Editing a minibinder against a MORN repeat protein

An arginine with glutamates for neighbors marks the binding site on this target, a MORN repeat protein from Fundidesulfovibrio. Every structure and outcome here comes from computer prediction, with no experiment behind it.

Target sequence: MRVLFLLLLLAFTAVPARSMDQPSVSPEEMEERGGLIHKAGDNAPFTGLVRDLHASGKPRLEARYEAGRLAWSRLWYESGQLAEEVAVAQDTWTIKRYAENGRIEEETVARFRDGRKFSEQSRLWDESGVLRTEAGFQGGKLQGPLKEYAPDGALVRDEVYEQGKLVRKNK

Starting binder, 68 residues: EIYQFDLDETDDPALLEAAEAAVAEAKANGLTERAQDFTATIDGERYRIRVYPNPMPFLPPRVRIELL

Modelled complex:
Amino acid sequence: MRVLFLLLLLAFTAVPARSMDQPSVSPEEMEERGGLIHKAGDNAPFTGLVRDLHASGKPRLEARYEAGRLAWSRLWYESGQLAEEVAVAQDTWTIKRYAENGRIEEETVARFRDGRKFSEQSRLWDESGVLRTEAGFQGGKLQGPLKEYAPDGALVRDEVYEQGKLVRKNK
Amino acid sequence: EIYQFDLDETDDPALLEAAEAAVAEAKANGLTERAQDFTATIDGERYRIRVYPNPMPFLPPRVRIELL
Repeated sequence: MRVLFLLLLLAFTAVPARSMDQPSVSPEEMEERGGLIHKAGDNAPFTGLVRDLHASGKPRLEARYEAGRLAWSRLWYESGQLAEEVAVAQDTWTIKRYAENGRIEEETVARFRDGRKFSEQSRLWDESGVLRTEAGFQGGKLQGPLKEYAPDGALVRDEVYEQGKLVRKNK
Repeated sequence: EIYQFDLDETDDPALLEAAEAAVAEAKANGLTERAQDFTATIDGERYRIRVYPNPMPFLPPRVRIELL
């Protein structure tokens, strides 16, 4: 059982020891074929750990693939601060991005169907840590609730969209 | 207003061209773990084009486009 999101959500647990002890390959050894990730020259889709380091030797990237499909990833700034974390559960991707000071900048939940992005929900924060935007998308168009907040956190826009068209304005 | 799409979610040739230019400029600046923001004006509308790193060098960077 993978516990990728629990590690990301709890922030108190290390990557499971199995993944820390496993042999790894670098991103430069990988290629994409037919929508699946392979180690270059291998006919089978890749299962395993991809790692990369900053020039300082600190971790830059750690990503787990299973049968050529991403299971989870983490990306770090050279300072050691987490920059991005991705977890995949079936066709749902949860993506979080952070500023170098650790402040959350973005949270996105994306759903895929038949290998293509079907929908997306995003939250965006500004440089002061204020939530500024909550929005949903389907097929690249606004879909569902759109909320916008002023720098002081006050709700200033509360709308509902269907296929990019405003269908209700609550504020 | 806010609009978001990845590159593969739009067929608009002008947006795609602006996004490709933004990706090229991001690569020229040096790709890091930090997203890079660019602006473009298309038919009088201003857009932010945010280029996110892709840690796999053979895959394109991810791009989000917002109408400003």

That arginine is the target's Arg97. Each mutant is made from, and compared with, the working design, the best so far. Edited residues are the binder's, and their contact partners are the target's.

1. What does Arg64Lys do in the binder's fourth strand? Result: It is predicted to be tolerated, and is not kept. Lysine preserves the salt bridges to target Glu106 and Glu120 and adds a hydrogen bond to Ser122. Either positive side chain seems to suit these carboxylates.

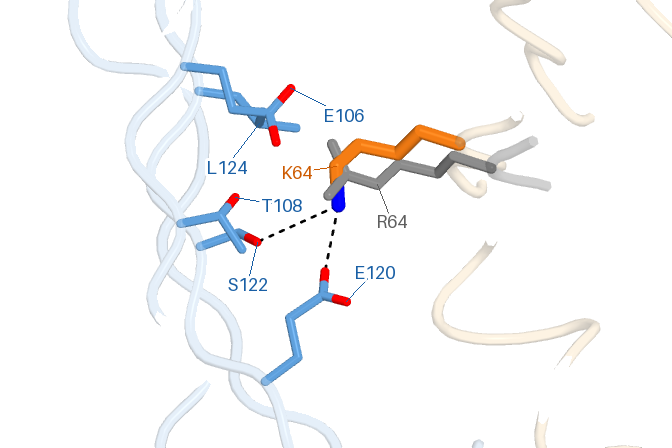
Arg64Lys near target Glu106, Glu120 and Ser122, with the old side chain gray, the new one orange and target residues blue. Each close-up shows one of several predicted models, with close polar atoms joined by dashes; only those that persist from model to model count as bonds in the text.

2. How do Tyr3Lys and Arg64Tyr fare? Result: The modelled interaction gets weaker. Position 3, in the first strand, only grazes target Phe137 either way. Tyr64 hydrogen-bonds to Arg97 and Glu106 but cannot form arginine's salt bridges, the likelier source of the loss.

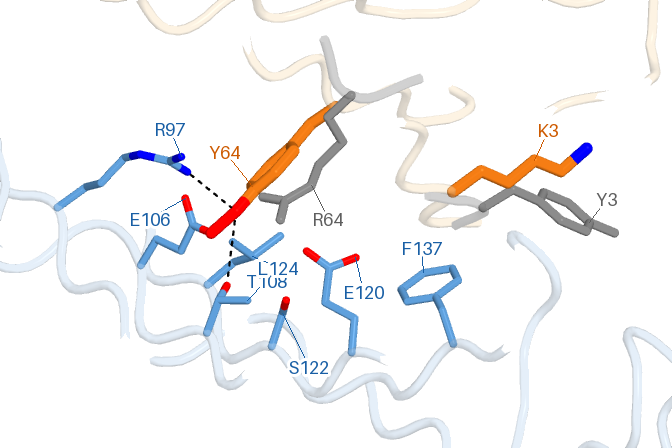
Arg64Tyr and Tyr3Lys with target Arg97, Glu106, Glu120 and Phe137.

3. What about Tyr3Asn with Gln4Met? Result: Computed binding holds steady, and the working design stands. Asn3 remains peripheral. Met4 gives up glutamine's hydrogen bonds to target Glu120 and Ser122 but rests against Leu124 and Phe137, so nonpolar contact may compensate.

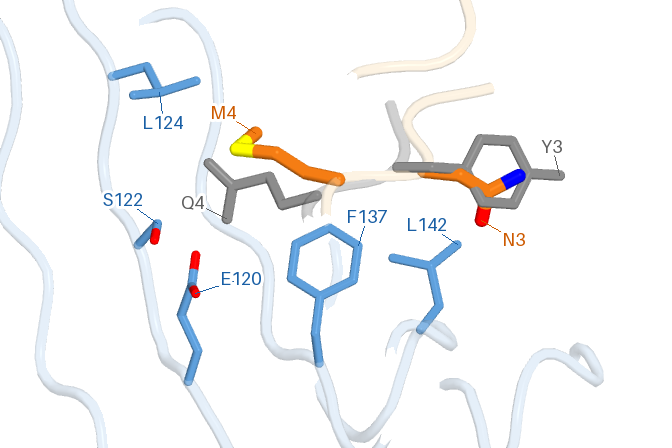
Gln4Met and Tyr3Asn with target Glu120, Ser122, Leu124 and Phe137.

4. What follows from Phe5Tyr and Arg34Asp? Result: The pair is predicted to be severely damaging. Phe5 skimmed target Gly140, while loop residue Arg34 lay against Tyr77 and paired with Glu100. Aspartate might repel that glutamate, but the mutant has no reliable placement from which to judge.

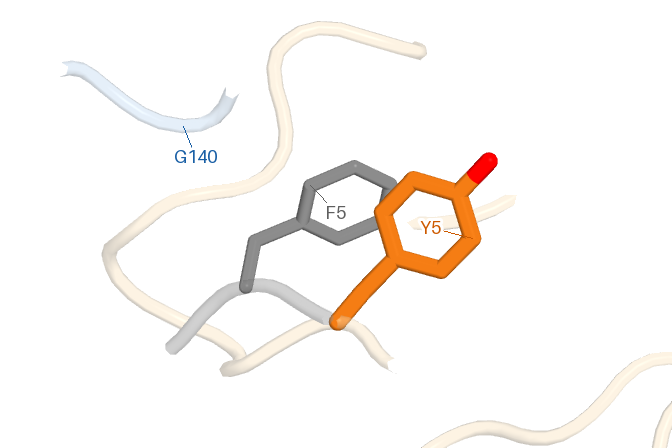
Phe5Tyr beside target Gly140.

5. How does the loop take Glu33Lys and Arg34Val? Result: Computed binding goes down. Glu33 paired with target Arg60 and touched Leu75 and Tyr77, whereas lysine finds no lasting partner. Val34 keeps Tyr77 and reaches Ala83 but loses Glu100. The binder shifts, plausibly for want of those salt bridges.

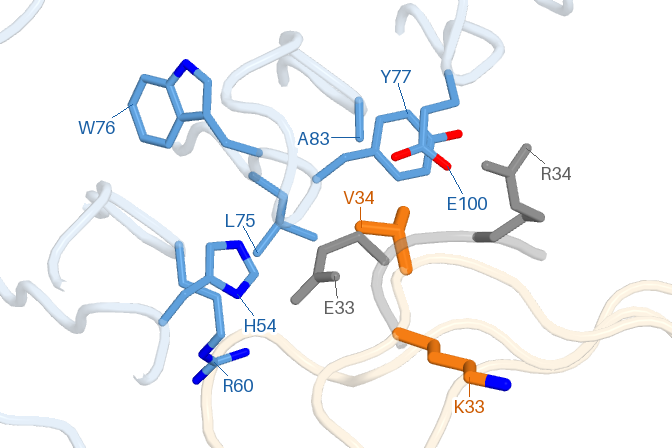
Arg34Val and Glu33Lys with target Arg60, Leu75, Tyr77, Ala83 and Glu100.

6. Does Ile2Thr matter? Result: It is computed to be neutral, and is set aside. Isoleucine only brushed target Phe137, Leu142 and Glu148, so threonine's lack of contact probably costs little.

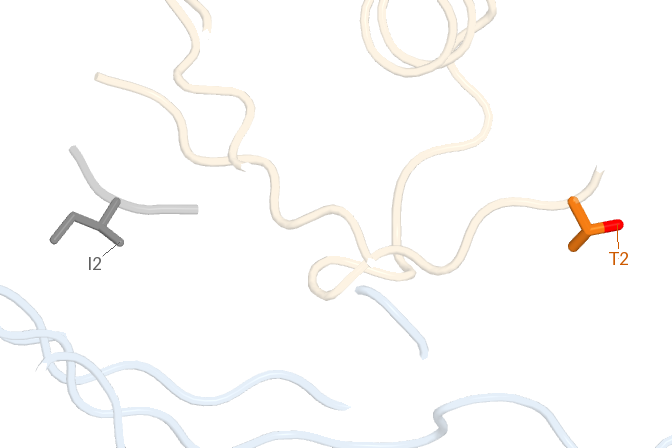
Ile2Thr, with the old binder laid onto the new pose and no target residue close enough to draw.

7. What do Phe58Met and Ile65Leu bring? Result: They are predicted to stabilize the complex, and both enter the working design. Loop residue Met58 covers the same target residues as phenylalanine: Met30, Glu31, Glu32 and Ile37. Position 65 stays off the interface. Binder Leu59 now reaches Ile37, perhaps because flexible methionine lets the loop settle, though neither edit is tested alone.

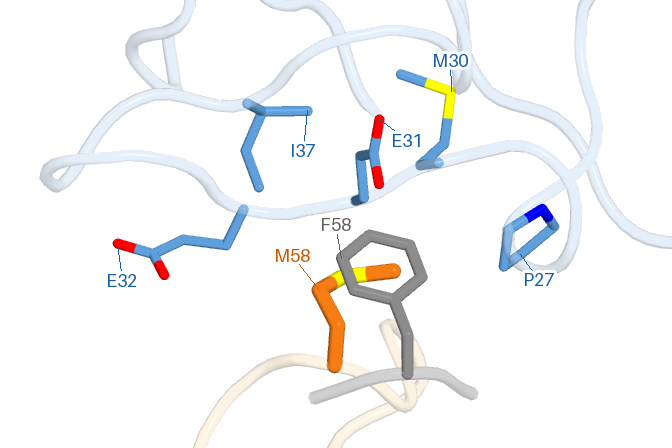
Phe58Met with target Met30, Glu31, Glu32 and Ile37.

8. What happens with Asp6Glu and Ala35Arg? Result: The combination is computed to be unfavorable. Glu6 retains the salt bridge to target Lys117, and Arg35 gains one to Glu105, where alanine had merely brushed Arg97. However, the binder moves and its first strand loses contacts with Phe137, Lys141 and Ser122, which may outweigh the new pairing.

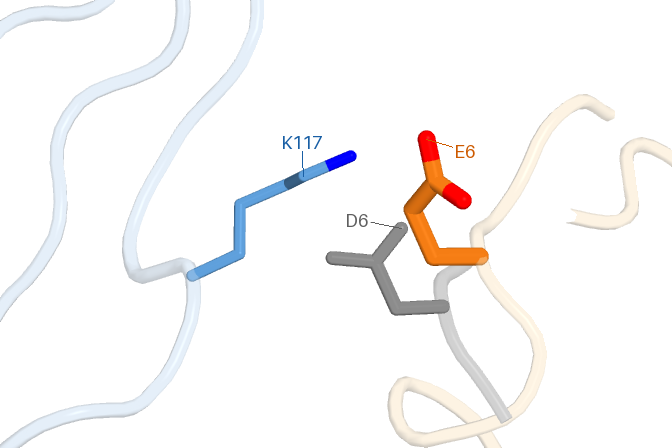
Asp6Glu beside target Lys117.

9. How do the loop edits Glu9Asp and Glu33Asn compare? Result: They are predicted to destabilize the complex. Asp9 still pairs with target Lys117. Asn33 hydrogen-bonds to the backbone of Arg60 and Trp76 but forfeits the Arg60 salt bridge and the Tyr77 contact. Binder Gln4 also loses its backbone bond to Gly140, so the cost may be spread out.

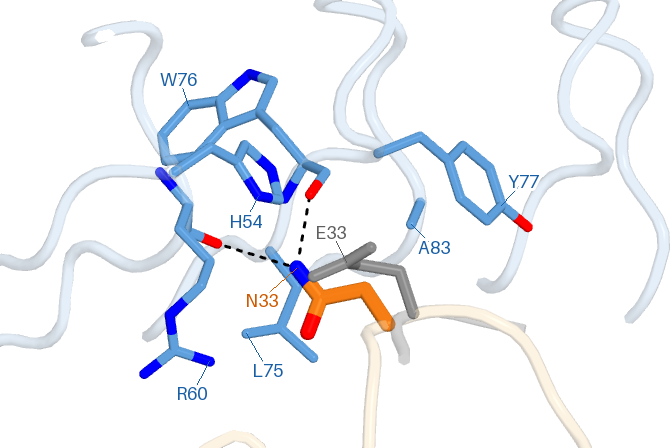
Glu33Asn with target Arg60, Leu75, Trp76 and Tyr77.

10. What if Glu33Lys accompanies Arg62Asp? Result: The modelled interaction weakens. In the fourth strand, Asp62 trades a salt bridge to target Glu106 for bridges to Arg97 and Lys117. Lys33 again has no stable partner, and the binder shifts. Relieving repulsion near Arg97 apparently cannot offset the losses.

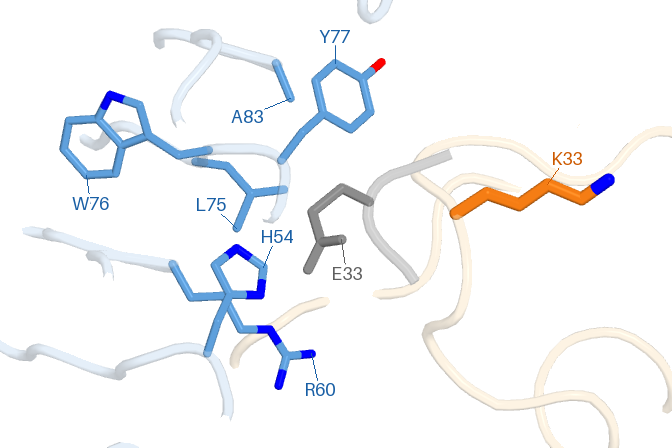
Glu33Lys with target His54, Arg60, Leu75 and Tyr77.

11. What is the effect of Arg34Ile and Pro57Ala? Result: Computed binding falls. Ile34 still touches target Tyr77 but cannot pair with Glu100, and Ala57 loses proline's contact with Pro27. The binder repositions, and either loop edit could be responsible.

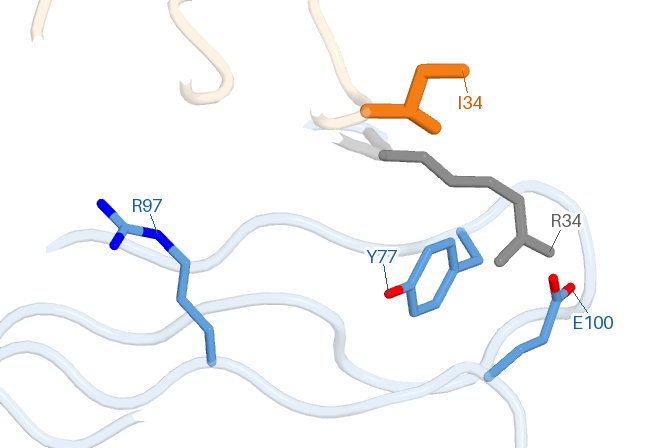
Arg34Ile with target Tyr77, Arg97 and Glu100.

12. How do Glu9Phe and Arg62Met fare? Result: The prediction is that they are damaging. Phe9 lies against target Lys117 and Gly140, while Met62 hardly reaches Arg97. Their predecessors' salt bridges, to Lys117 and Glu106 respectively, disappear and the pose changes, suggesting that nonpolar bulk substitutes poorly here.

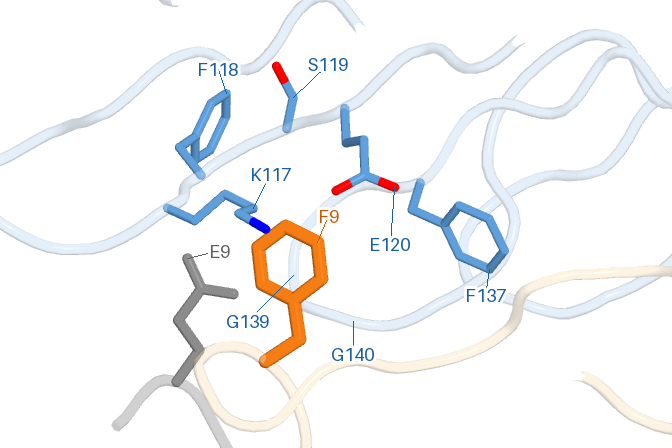
Glu9Phe with target Lys117, Phe137 and Gly140.

13. What comes of Asp6Glu with Tyr52Asp? Result: The modelled interaction is essentially unchanged, so neither is adopted. Glu6 keeps its bridge to target Lys117. In its loop, Asp52 replaces tyrosine's hydrogen bond to Glu106 with a salt bridge to Arg97. It also sits near Glu106's like charge, so gain and cost may cancel.

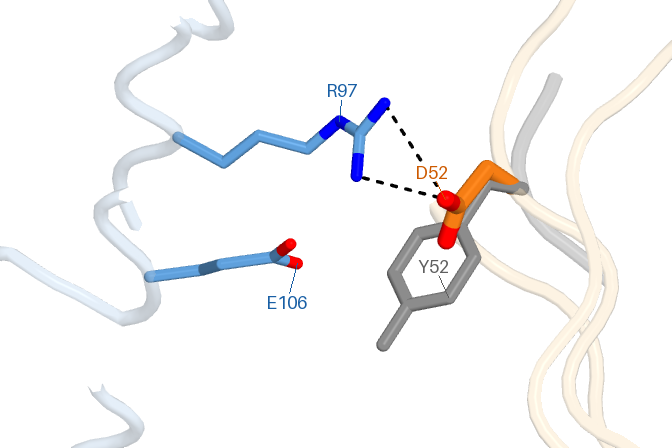
Tyr52Asp with target Arg97 and Glu106.

14. And Phe5Asp with Tyr52Glu? Result: Computed binding drops sharply. Asp5 leaves target Gly140 for Arg97 and Lys117, and Glu52 holds neither Arg97 nor Glu106. In the shifted pose, binder Gln4 loses its bonds to Glu120 and Ser122. Since mutant 13 tolerates an acid at 52, suspicion falls on position 5, although glutamate's extra length could matter.

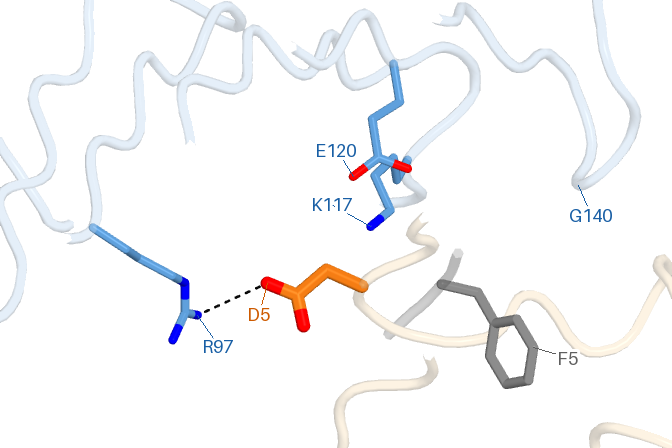
Phe5Asp with target Arg97, Lys117, Glu120 and Gly140.

15. What do Arg34Tyr and Pro53Asp do? Result: They are predicted to be tolerated, leaving the working design as it is. Tyr34 loses target Glu100 but spreads over Leu75, Tyr77 and Ala83 and hydrogen-bonds to Glu84 and Arg97. Asp53 pairs with Arg60, where proline had no regular partner. These gains may balance first-strand contacts lost as the binder moves.

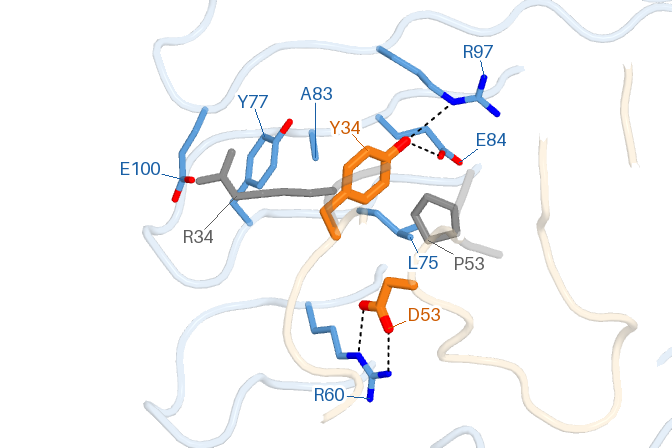
Arg34Tyr and Pro53Asp with target Arg60, Tyr77, Glu84, Arg97 and Glu100.

16. How does Gln4Met behave alongside Glu9His? Result: The pair is computed to be unfavorable. Met4 touches target Leu124 but loses glutamine's hydrogen bonds and the Phe137 contact. His9 exchanges the Lys117 salt bridge for a hydrogen bond to Glu120, and the pose shifts. Mutant 3 accommodates Met4, which points toward position 9 or the combination.

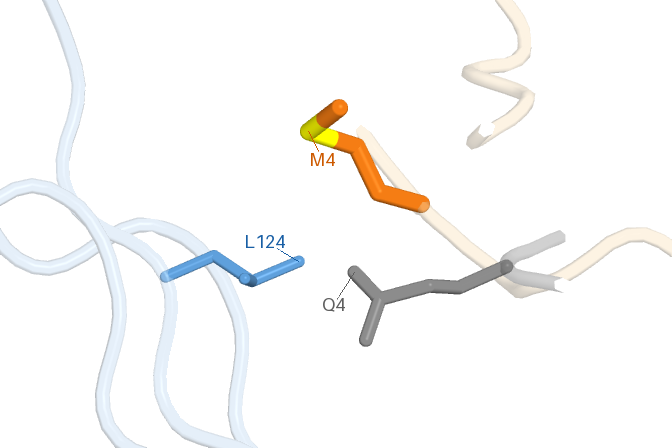
Gln4Met beside target Leu124, with the old binder laid onto the new pose.

17. What does Met56Leu do alone? Result: The modelled interaction gets stronger, and Leu56 joins the working design. Methionine lay across target Pro27, Met30, Val50 and Tyr65, whereas leucine settles against Leu61 and Ala63. Binder Pro53 also gains Leu75. The branched side chain probably fits this nonpolar patch more snugly.

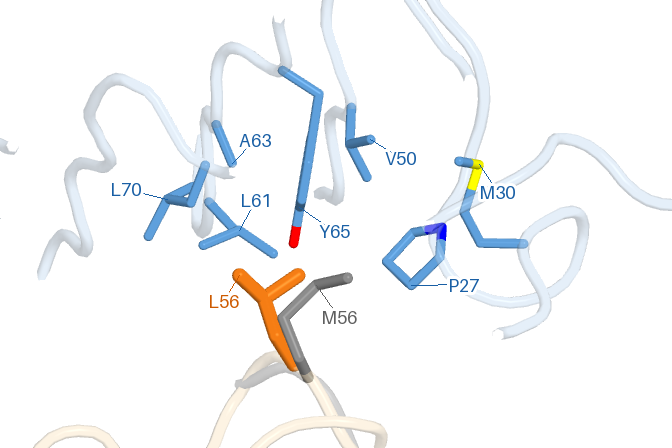
Met56Leu with target Pro27, Met30, Val50, Leu61, Ala63 and Tyr65.

18. What about Asp6Glu with Pro55Glu? Result: They are predicted to destabilize the complex greatly. Glu6 again pairs with target Lys117. Glu55 hydrogen-bonds to Tyr65 but puts a charge against Leu61 and loses proline's contact with Leu75. Binder Leu56 leaves Leu61, and binder Glu33 loses its Arg60 bridge. With Glu6 tolerated in mutant 13, charge on this greasy surface is the likelier cause.

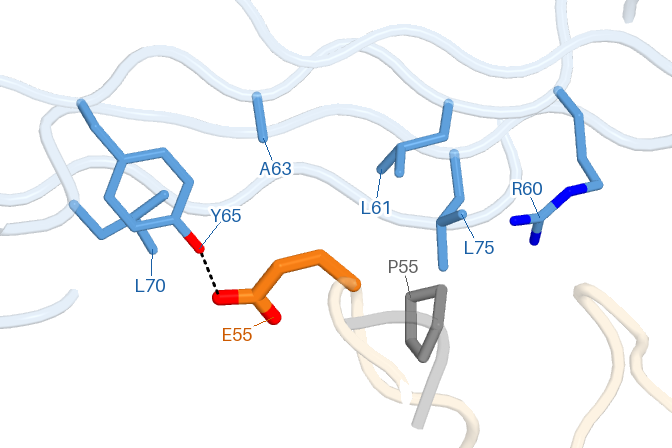
Pro55Glu with target Leu61, Tyr65 and Leu75.

19. What follows from Thr10Met and Pro55Leu? Result: The edits are predicted to be advantageous, and both are kept. Loop residue Met10 lies against target Gly140 and Lys141, where threonine had no steady contact, and binder Asp11 gains a salt bridge to Lys141. Leu55 stays nonpolar but touches Leu61 and Leu75 only lightly. The contacts suggest a gain around position 10, without isolating it.

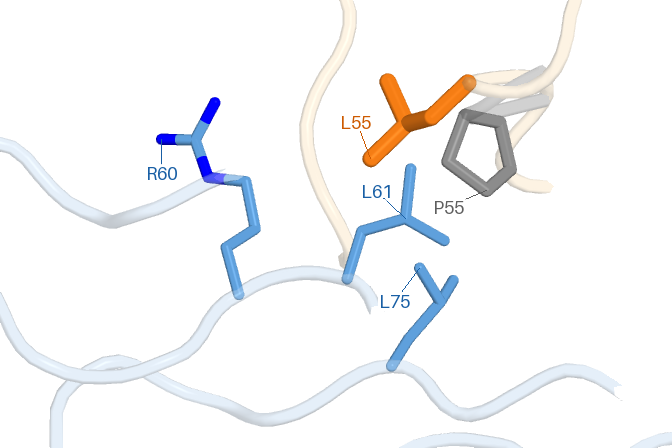
Pro55Leu with target Arg60, Leu61 and Leu75.

Mutant 19 is the best design overall. It carries Thr10Met, Pro55Leu, Met56Leu, Phe58Met and Ile65Leu, and its predicted binding is far stronger than the starting binder's.

Final sequence: EIYQFDLDEMDDPALLEAAEAAVAEAKANGLTERAQDFTATIDGERYRIRVYPNLLPMLPPRVRLELL

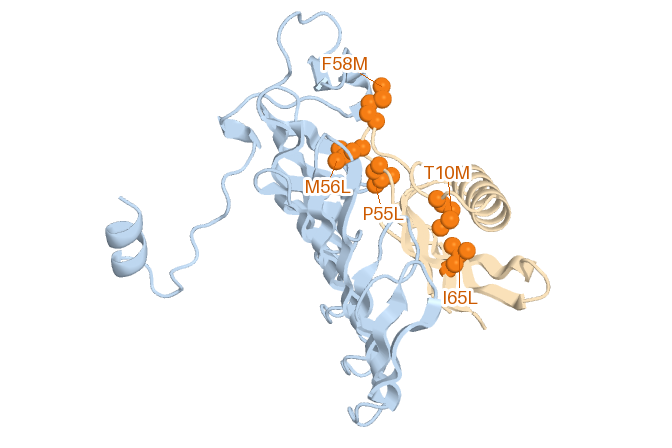
The final complex, with the target pale blue, the binder pale orange and side chains that differ from the start as orange spheres.

The predictions favor nonpolar contacts on either side of a charged center, though most evidence comes from paired edits. On one side, they favor binder Leu56 against target Leu61, Ala63 and Leu70, Met58 against target Ile37, and an uncharged residue at 55. On the other, binder Gln4 bonds to target Glu120, Ser122 and Gly140, while binder Phe5 and Met10 cover Gly140.

Among the charges, the models prefer binder acids at 6 and 9 for target Lys117, Asp11 for target Lys141, and Glu33 for target Arg60. They favor positive side chains at binder 62 and 64, facing target Glu106 and Glu120. Binder position 34 suits arginine, or possibly tyrosine, against target Tyr77, and position 52 accepts tyrosine or aspartate beside target Arg97.

The predictions argue against replacing binder Phe5 or Glu33, against an acid at 34 or 55, and against adding a salt bridge at the expense of the first strand's contacts.